The target is a bacterial ribonuclease P protein component: MLPFKNRLTRKKDHEQVQKLGNFVSLDNIAIKFMPNDLRDVRVGIVVGLKYSKKAVERNLVKRMIREIVQAELKNMEKGVDIVIMARKREEEKTRNINFKKNIQEALTRGQLLIKTKEKI

The starting binder is a nanobody: QVQLVESGGGSVQAGGSLRLSCAASGQTRFLFGYGWFRQAPGKEREGVAALQKLNGNTYYADSVKGRFTVSLDNAKNTVYLQMNSLKPEDTALYYCAASWNMNRPSLSEASYHYWGQGTQVTVSA

Structure prediction before any mutation:
Amino acid sequence: MLPFKNRLTRKKDHEQVQKLGNFVSLDNIAIKFMPNDLRDVRVGIVVGLKYSKKAVERNLVKRMIREIVQAELKNMEKGVDIVIMARKREEEKTRNINFKKNIQEALTRGQLLIKTKEKI
Amino acid sequence: QVQLVESGGGSVQAGGSLRLSCAASGQTRFLFGYGWFRQAPGKEREGVAALQKLNGNTYYADSVKGRFTVSLDNAKNTVYLQMNSLKPEDTALYYCAASWNMNRPSLSEASYHYWGQGTQVTVSA
Repeated sequence: MLPFKNRLTRKKDHEQVQKLGNFVSLDNIAIKFMPNDLRDVRVGIVVGLKYSKKAVERNLVKRMIREIVQAELKNMEKGVDIVIMARKREEEKTRNINFKKNIQEALTRGQLLIKTKEKI
Repeated sequence: QVQLVESGGGSVQAGGSLRLSCAASGQTRFLFGYGWFRQAPGKEREGVAALQKLNGNTYYADSVKGRFTVSLDNAKNTVYLQMNSLKPEDTALYYCAASWNMNRPSLSEASYHYWGQGTQVTVSA
């Protein structure tokens, strides 16, 4: 699970990111993000009724996204608040959902991963 | 937190040129847009030029198109405004602005989150 310091828990902070944040969308994943004045990354995860009316399915996806984010934390740029949202699918040919690939690519497009300098 | 420091202002005769610089420091990793604004005495501040970092797109007010050029030295986190063929109506306090918004930097003040203190440009007839 995400450490408490890396959770975006306050309603006001969550709403600010969703209203004002940068937006990246890839298939079944969208992220919104904006700088914070902290030295940490804080992550909120949203899986709503538009994704699935079944609470069991929503909770499963939410847990899966948390695990993916937890594995990426050390590679993420500090000083940012991020909301990760699961989106309803629009294409049938992508029924096997790959949240890991889409989250990683969304983080890359958002410039949210630490650049690794080439070592010579 | 981000700090923006302008330099390069001064006095010049009409038809002359000036180059403004704006050095960004602090959390510059998330700066994705830069803008130059100006405020003449008794007027509202207006957008002059803007640059989007990720795609290199630039935008200019109609009054400066063909005369002014905005550019970015990404390695130095420094944005420039090259001002050529200056006119007395270009006289103003020039502000650098920066935005963490990847897709919205424009000539609107509302697009910008960080502001410099300004540098004076005076163009005499």

Residues are numbered sequentially along each chain, without an antibody numbering scheme. Every structure here is a model, and each effect on binding is a prediction, not a measurement.

The nanobody's CDR3 meets one side of the site. Its Trp100 lies against target Leu20, Gly21, Met34 and Pro35, and its Met102 against Asn22, Phe33 and Gly110. Both hydrogen-bond to Asn22 through their backbones.

In CDR1, Phe30 rests on target Glu77, Val80 and Leu112. Arg29 forms a salt bridge with Glu77 and a hydrogen bond to the Leu113 backbone, while sitting near the like charge of Lys115. The binder's Phe32 and CDR2 residue Leu54 both touch target Gln111.

## Mutant 1

With aspartate in place of Asn101 and leucine in place of Tyr114, both in CDR3, predicted affinity is lower than at the start. Aspartate grazes target Asn22 as asparagine did, while leucine loses tyrosine's faint contact with Pro35. Binder Arg29 and Trp100 gain hydrogen bonds to the target backbone at Gln111 and Leu20, respectively, but Trp100 stops packing against Leu20. The new bonds may not make up for the lost packing.

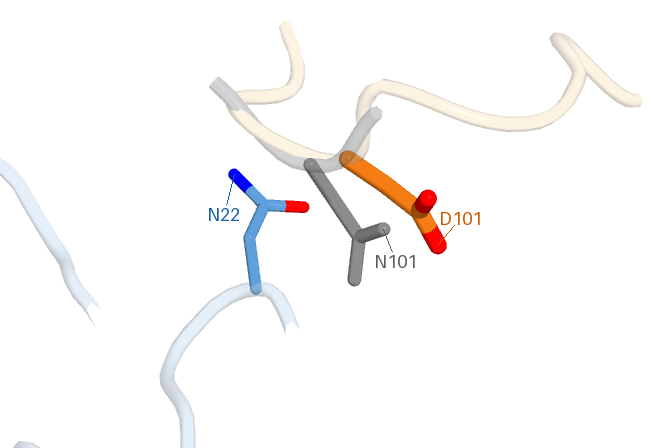
Aspartate in place of Asn101 beside target Asn22, with old side chains gray, new ones orange and target residues blue. Throughout, dashed lines are the polar contacts of just the one model drawn; some don't hold up in repeat predictions, and the text doesn't count them.

## Mutant 2

Valine in place of Phe30, asparagine in place of Phe32 and tryptophan in place of Met102 greatly reduce predicted binding. No reliable complex emerges, so the new contacts are unknown. Two aromatic rings leave the interface, and a rigid indole may fit poorly where flexible methionine met target Phe33 and Gly110.

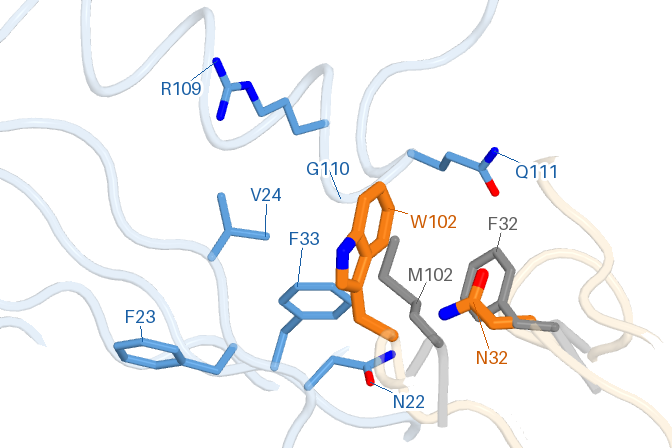
Tryptophan in place of Met102 and asparagine in place of Phe32, near target Asn22, Phe33, Gly110 and Gln111.

## Mutant 3

This mutant has arginine in place of Phe32 and tyrosine in place of Asn101, and its predicted affinity is much lower. Its placement on the target is uncertain. Trading the ring against target Gln111 for a charge could be costly, as could added bulk beside Asn22.

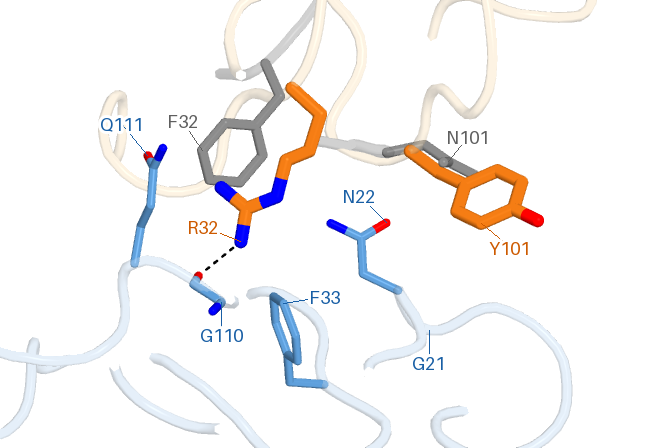
Arginine in place of Phe32 and tyrosine in place of Asn101, near target Asn22 and Gln111.

## Mutant 4

Glutamate in place of Phe30, together with arginine in place of Phe32, is predicted to be strongly deleterious. The model cannot settle on a binding mode. Glutamate seems ill suited to phenylalanine's spot, between the target's nonpolar Val80 and Leu112 and its acidic Glu77.

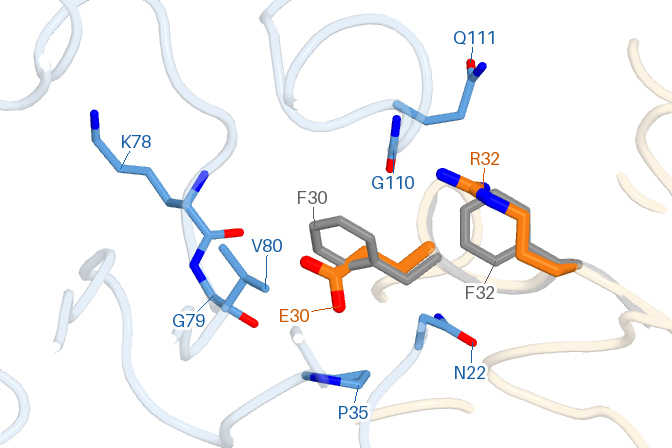
Glutamate in place of Phe30 and arginine in place of Phe32, overlaid on the earlier pose near target Val80 and Gln111.

## Mutant 5

With histidine in place of both Phe30 and Met102, predicted binding is sharply reduced. No trustworthy arrangement is found. Histidine supplies a ring, but a small, polar one, probably a poor substitute against target Val80, Leu112 or Phe33.

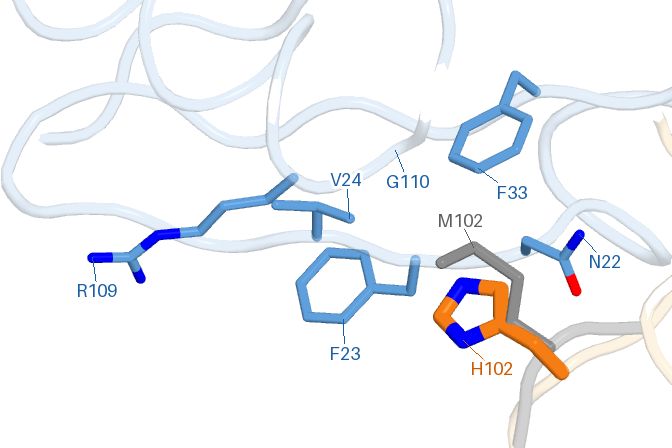
Histidine in place of Met102, near target Asn22, Phe33 and Gly110.

## Mutant 6

Lysine in place of Asn101 and asparagine in place of His113, both in CDR3, give higher predicted affinity. Asn101 only brushed target Asn22, whereas lysine hydrogen-bonds to the backbone of Leu20. Its long, amine-tipped chain suits reaching a backbone carbonyl. Binder position 113 makes no lasting contact either way, so lysine is the likelier cause, though it is not tested alone. This becomes the best design so far.

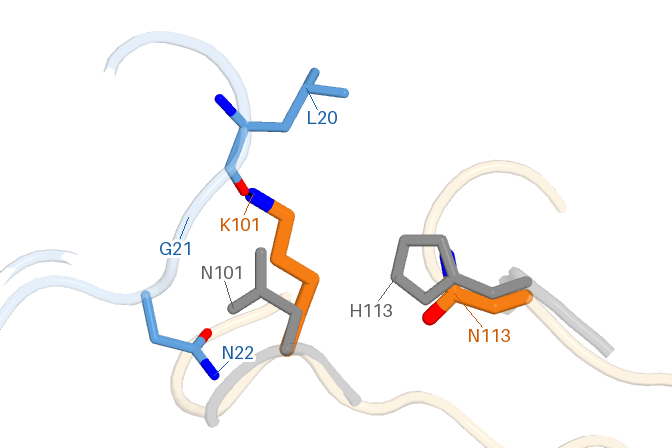
Lysine in place of Asn101 and asparagine in place of His113, with target Leu20, Gly21 and Asn22.

## Mutant 7

Asparagine in place of Gln52 in CDR2 and methionine in place of Tyr112 in CDR3 leave predicted binding essentially unchanged. Neither position engages the target before or after, and the substitutions are not kept.

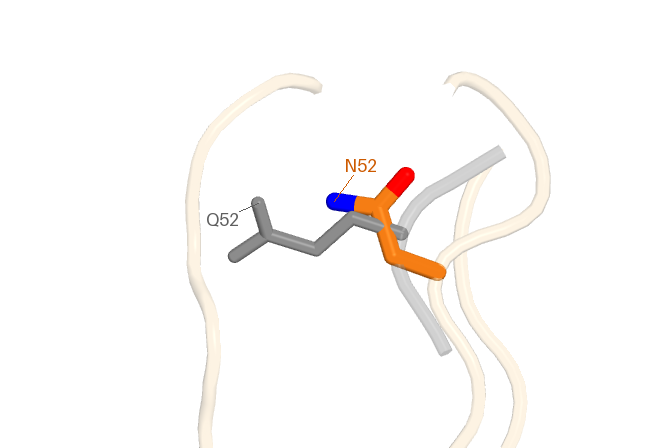
Asparagine in place of Gln52, with no target residue close enough to draw.

## Mutant 8

Given tyrosine in place of Trp100 and isoleucine in place of Lys101, predicted affinity is far lower than for the best design so far. The complex is no longer modeled with confidence. Tyrosine may be too small to span target Leu20 to Asn22 along with Met34 and Pro35, and isoleucine's side chain cannot donate a hydrogen bond to Leu20.

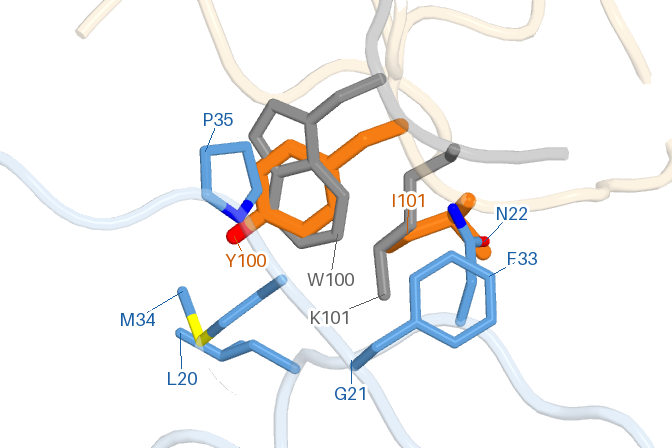
Tyrosine in place of Trp100 and isoleucine in place of Lys101, near target Leu20, Asn22 and Pro35.

## Mutant 9

Leucine in place of Phe30 with methionine in place of Trp100 is predicted to be highly deleterious. No dependable structure results. Both replacements are nonpolar, which suggests that at least one of the patches, around target Val80 or Met34, needs a broad ring as well as hydrophobicity.

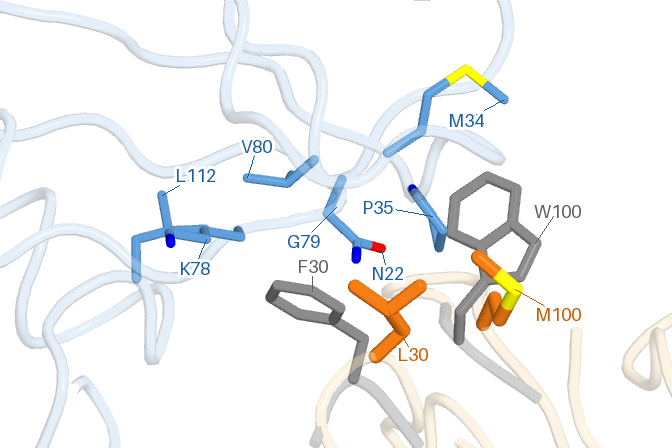
Leucine in place of Phe30 and methionine in place of Trp100, overlaid on the earlier pose near target Met34, Pro35, Val80 and Leu112.

## Mutant 10

Here serine in place of Asn57 in CDR2 joins leucine in place of Arg104 and glycine in place of Pro105 in CDR3. Predicted binding is improved. None of these positions holds a contact with the target, so contacts do not explain the gain; a change in CDR3 flexibility or charge is one possibility. All three are carried forward.

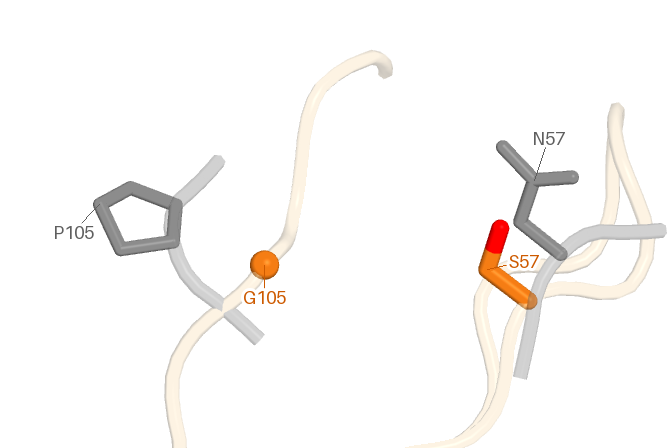
Serine in place of Asn57 and glycine in place of Pro105, with no target residue within drawing range.

## Mutant 11

Asparagine in place of both Gln52 and Ser57 is predicted to be beneficial. Again the contacts offer no explanation, as neither CDR2 position engages the target. Position 57 returns to its original residue, so serine there is evidently dispensable. Asn52 also appeared in the neutral mutant 7, so any effect it has may depend on the accompanying residues. This is now the best design so far.

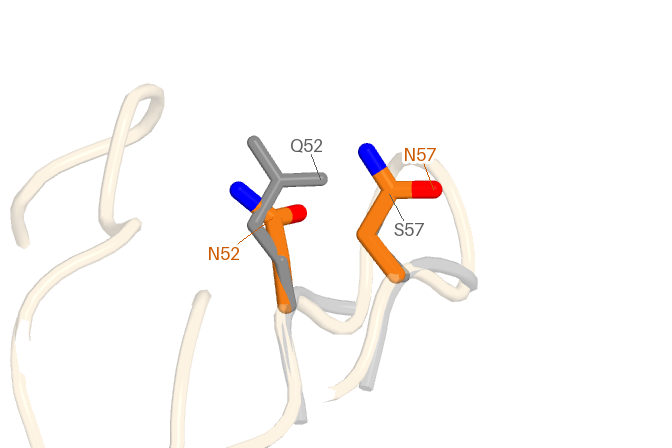
Asparagine in place of Gln52 and Ser57, with no target residue near enough to show.

## Mutant 12

Predicted affinity is much lower with serine in place of Phe32 and tyrosine in place of Trp100. Where the nanobody sits becomes unclear. Serine offers target Gln111 little surface, and tyrosine again shrinks the ring facing Met34 and Pro35. Either loss could be responsible.

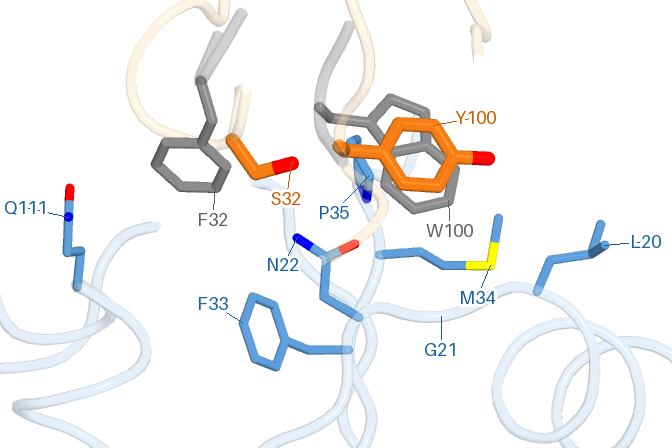
Tyrosine in place of Trp100 and serine in place of Phe32, near target Met34, Pro35 and Gln111.

## Mutant 13

Phenylalanine in place of Arg29 and glycine in place of Met102 severely reduce predicted binding. There is no credible complex to inspect. In the best design so far, Arg29 pairs with target Glu77 and hydrogen-bonds to the Gln111 backbone, which a phenyl ring cannot do. Glycine also removes the side chain lying against Phe33 and Gly110.

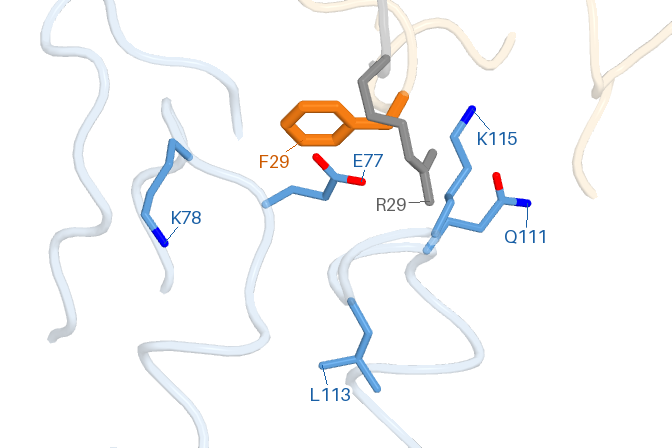
Phenylalanine in place of Arg29, near target Glu77, Gln111 and Lys115.

## Mutant 14

Serine in place of Arg29, again with glycine in place of Met102, is also predicted to be very deleterious. The binding mode remains unresolved. Serine is polar, but short and uncharged, so it cannot form the salt bridge to target Glu77. The shared glycine could, however, account for both this result and mutant 13.

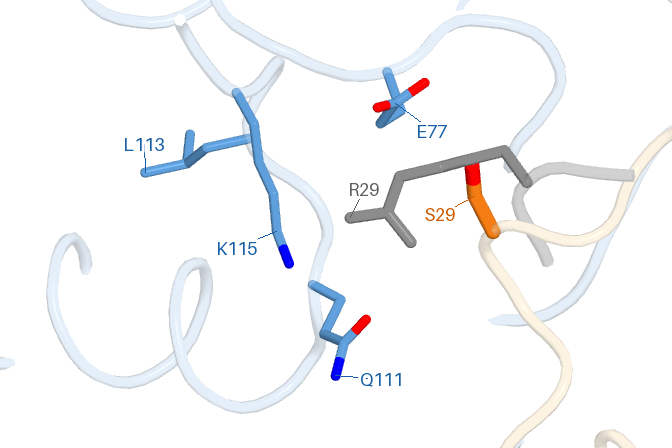
Serine in place of Arg29, near target Glu77, Gln111 and Lys115.

## Mutant 15

With tyrosine in place of Phe30 and phenylalanine in place of Tyr114, predicted binding is reduced. Tyr30 keeps target Val80 and Leu112, trades Glu77 for Pro35, and hydrogen-bonds to the Lys78 backbone. Binder Gln27 gains a hydrogen bond to the Gly79 backbone, while Phe114 loses the light touch on Pro35. A similar ring apparently preserves much of the fit at position 30, but the extra bonds bring no net gain.

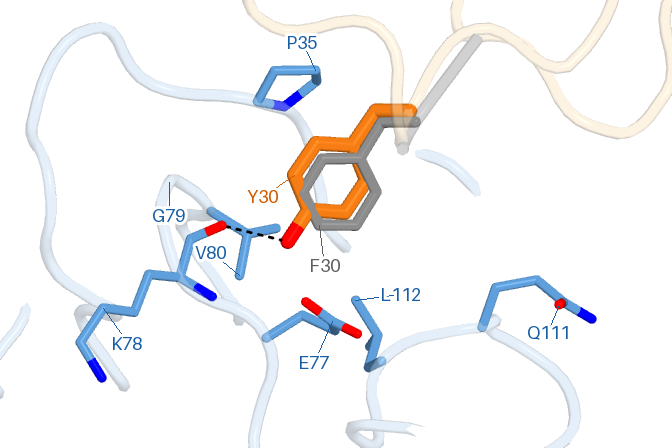
Tyrosine in place of Phe30, near target Pro35, Glu77, Lys78, Val80 and Leu112.

## Mutant 16

Tyrosine in place of Lys101 and aspartate in place of Tyr114 lower predicted affinity. The hydrogen bond to target Leu20 disappears, leaving Tyr101 skimming Leu20 and Asn22, and Asp114 misses Pro35. Binder Phe30 also loses Glu77, and Trp100 loses its packing against Asn22. The result fits a useful role for lysine's hydrogen bond, without isolating it.

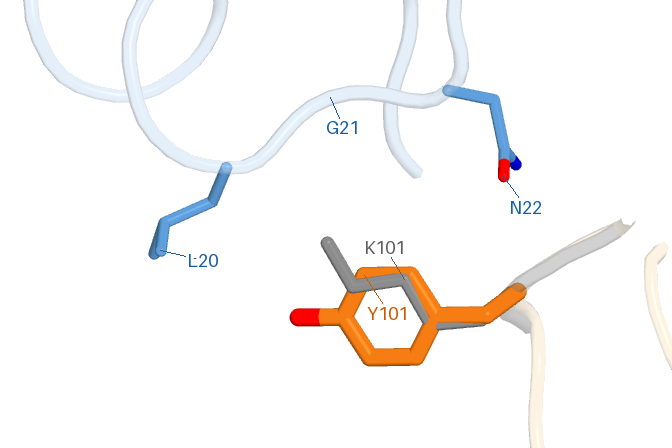
Tyrosine in place of Lys101, beside target Leu20, Gly21 and Asn22.

## Mutant 17

For alanine in place of Phe30 and arginine in place of Leu54, predicted affinity is far lower. Alanine loses target Glu77, Val80 and Leu112, and arginine loses Gln111. Elsewhere, binder Phe32 reaches target Phe33, Met102 exchanges Gly110 for Val24, and Arg29's backbone hydrogen-bonds to Gln111. These shifts seem unable to replace the lost nonpolar packing.

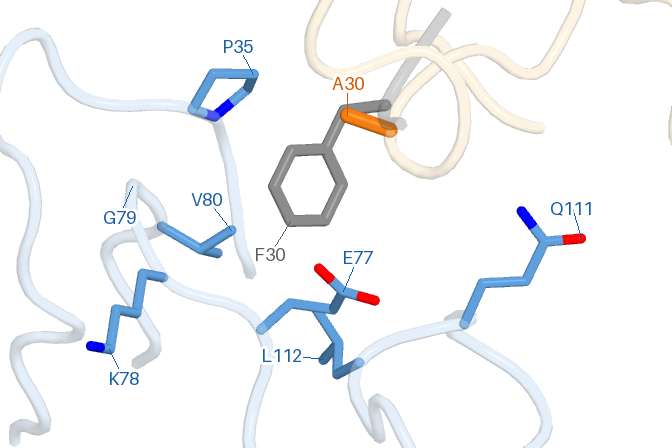
Alanine in place of Phe30, near target Glu77, Val80 and Leu112.

## What the predictions favor

The best design overall is mutant 11: QVQLVESGGGSVQAGGSLRLSCAASGQTRFLFGYGWFRQAPGKEREGVAALNKLNGNTYYADSVKGRFTVSLDNAKNTVYLQMNSLKPEDTALYYCAASWKMNLGSLSEASYNYWGQGTQVTVSA

It differs from the start by Asn52, Lys101, Leu104, Gly105 and Asn113. Its predicted affinity is much higher, and its interface is confidently modeled.

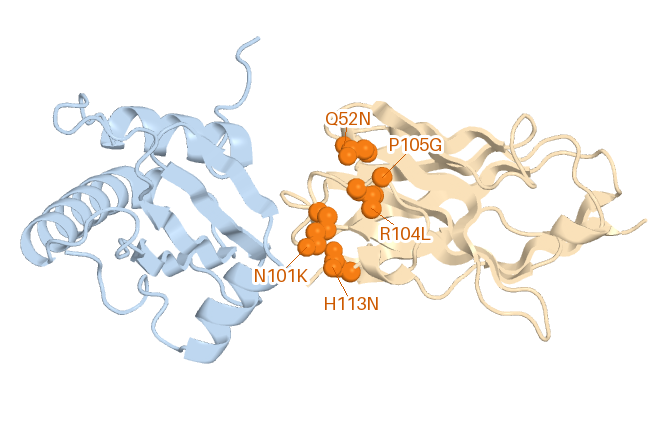
The final complex, with the target pale blue, the binder pale orange and the changed side chains as orange spheres.

Because substitutions always come in groups, each preference is an inference. The predictions favor broad aromatic side chains at binder positions 100 and 30: tryptophan across target Leu20, Gly21, Met34 and Pro35, and phenylalanine against Val80 and Leu112. They favor flexible, nonpolar Met102 against Phe33 and Gly110, with the CDR3 backbone bonded to Asn22, and nonpolar Phe32 and Leu54 against Gln111. The preferred polar contacts come from long, basic side chains, with Arg29 reaching Glu77 and Lys101 reaching the Leu20 backbone.

Positions outside the interface offer room for predicted gains, although Tyr114 at its edge is replaced only in mutants with lower predicted affinity. The predictions argue against shrinking the packing residues, making them polar or charged, or giving up their contacts for extra hydrogen bonds.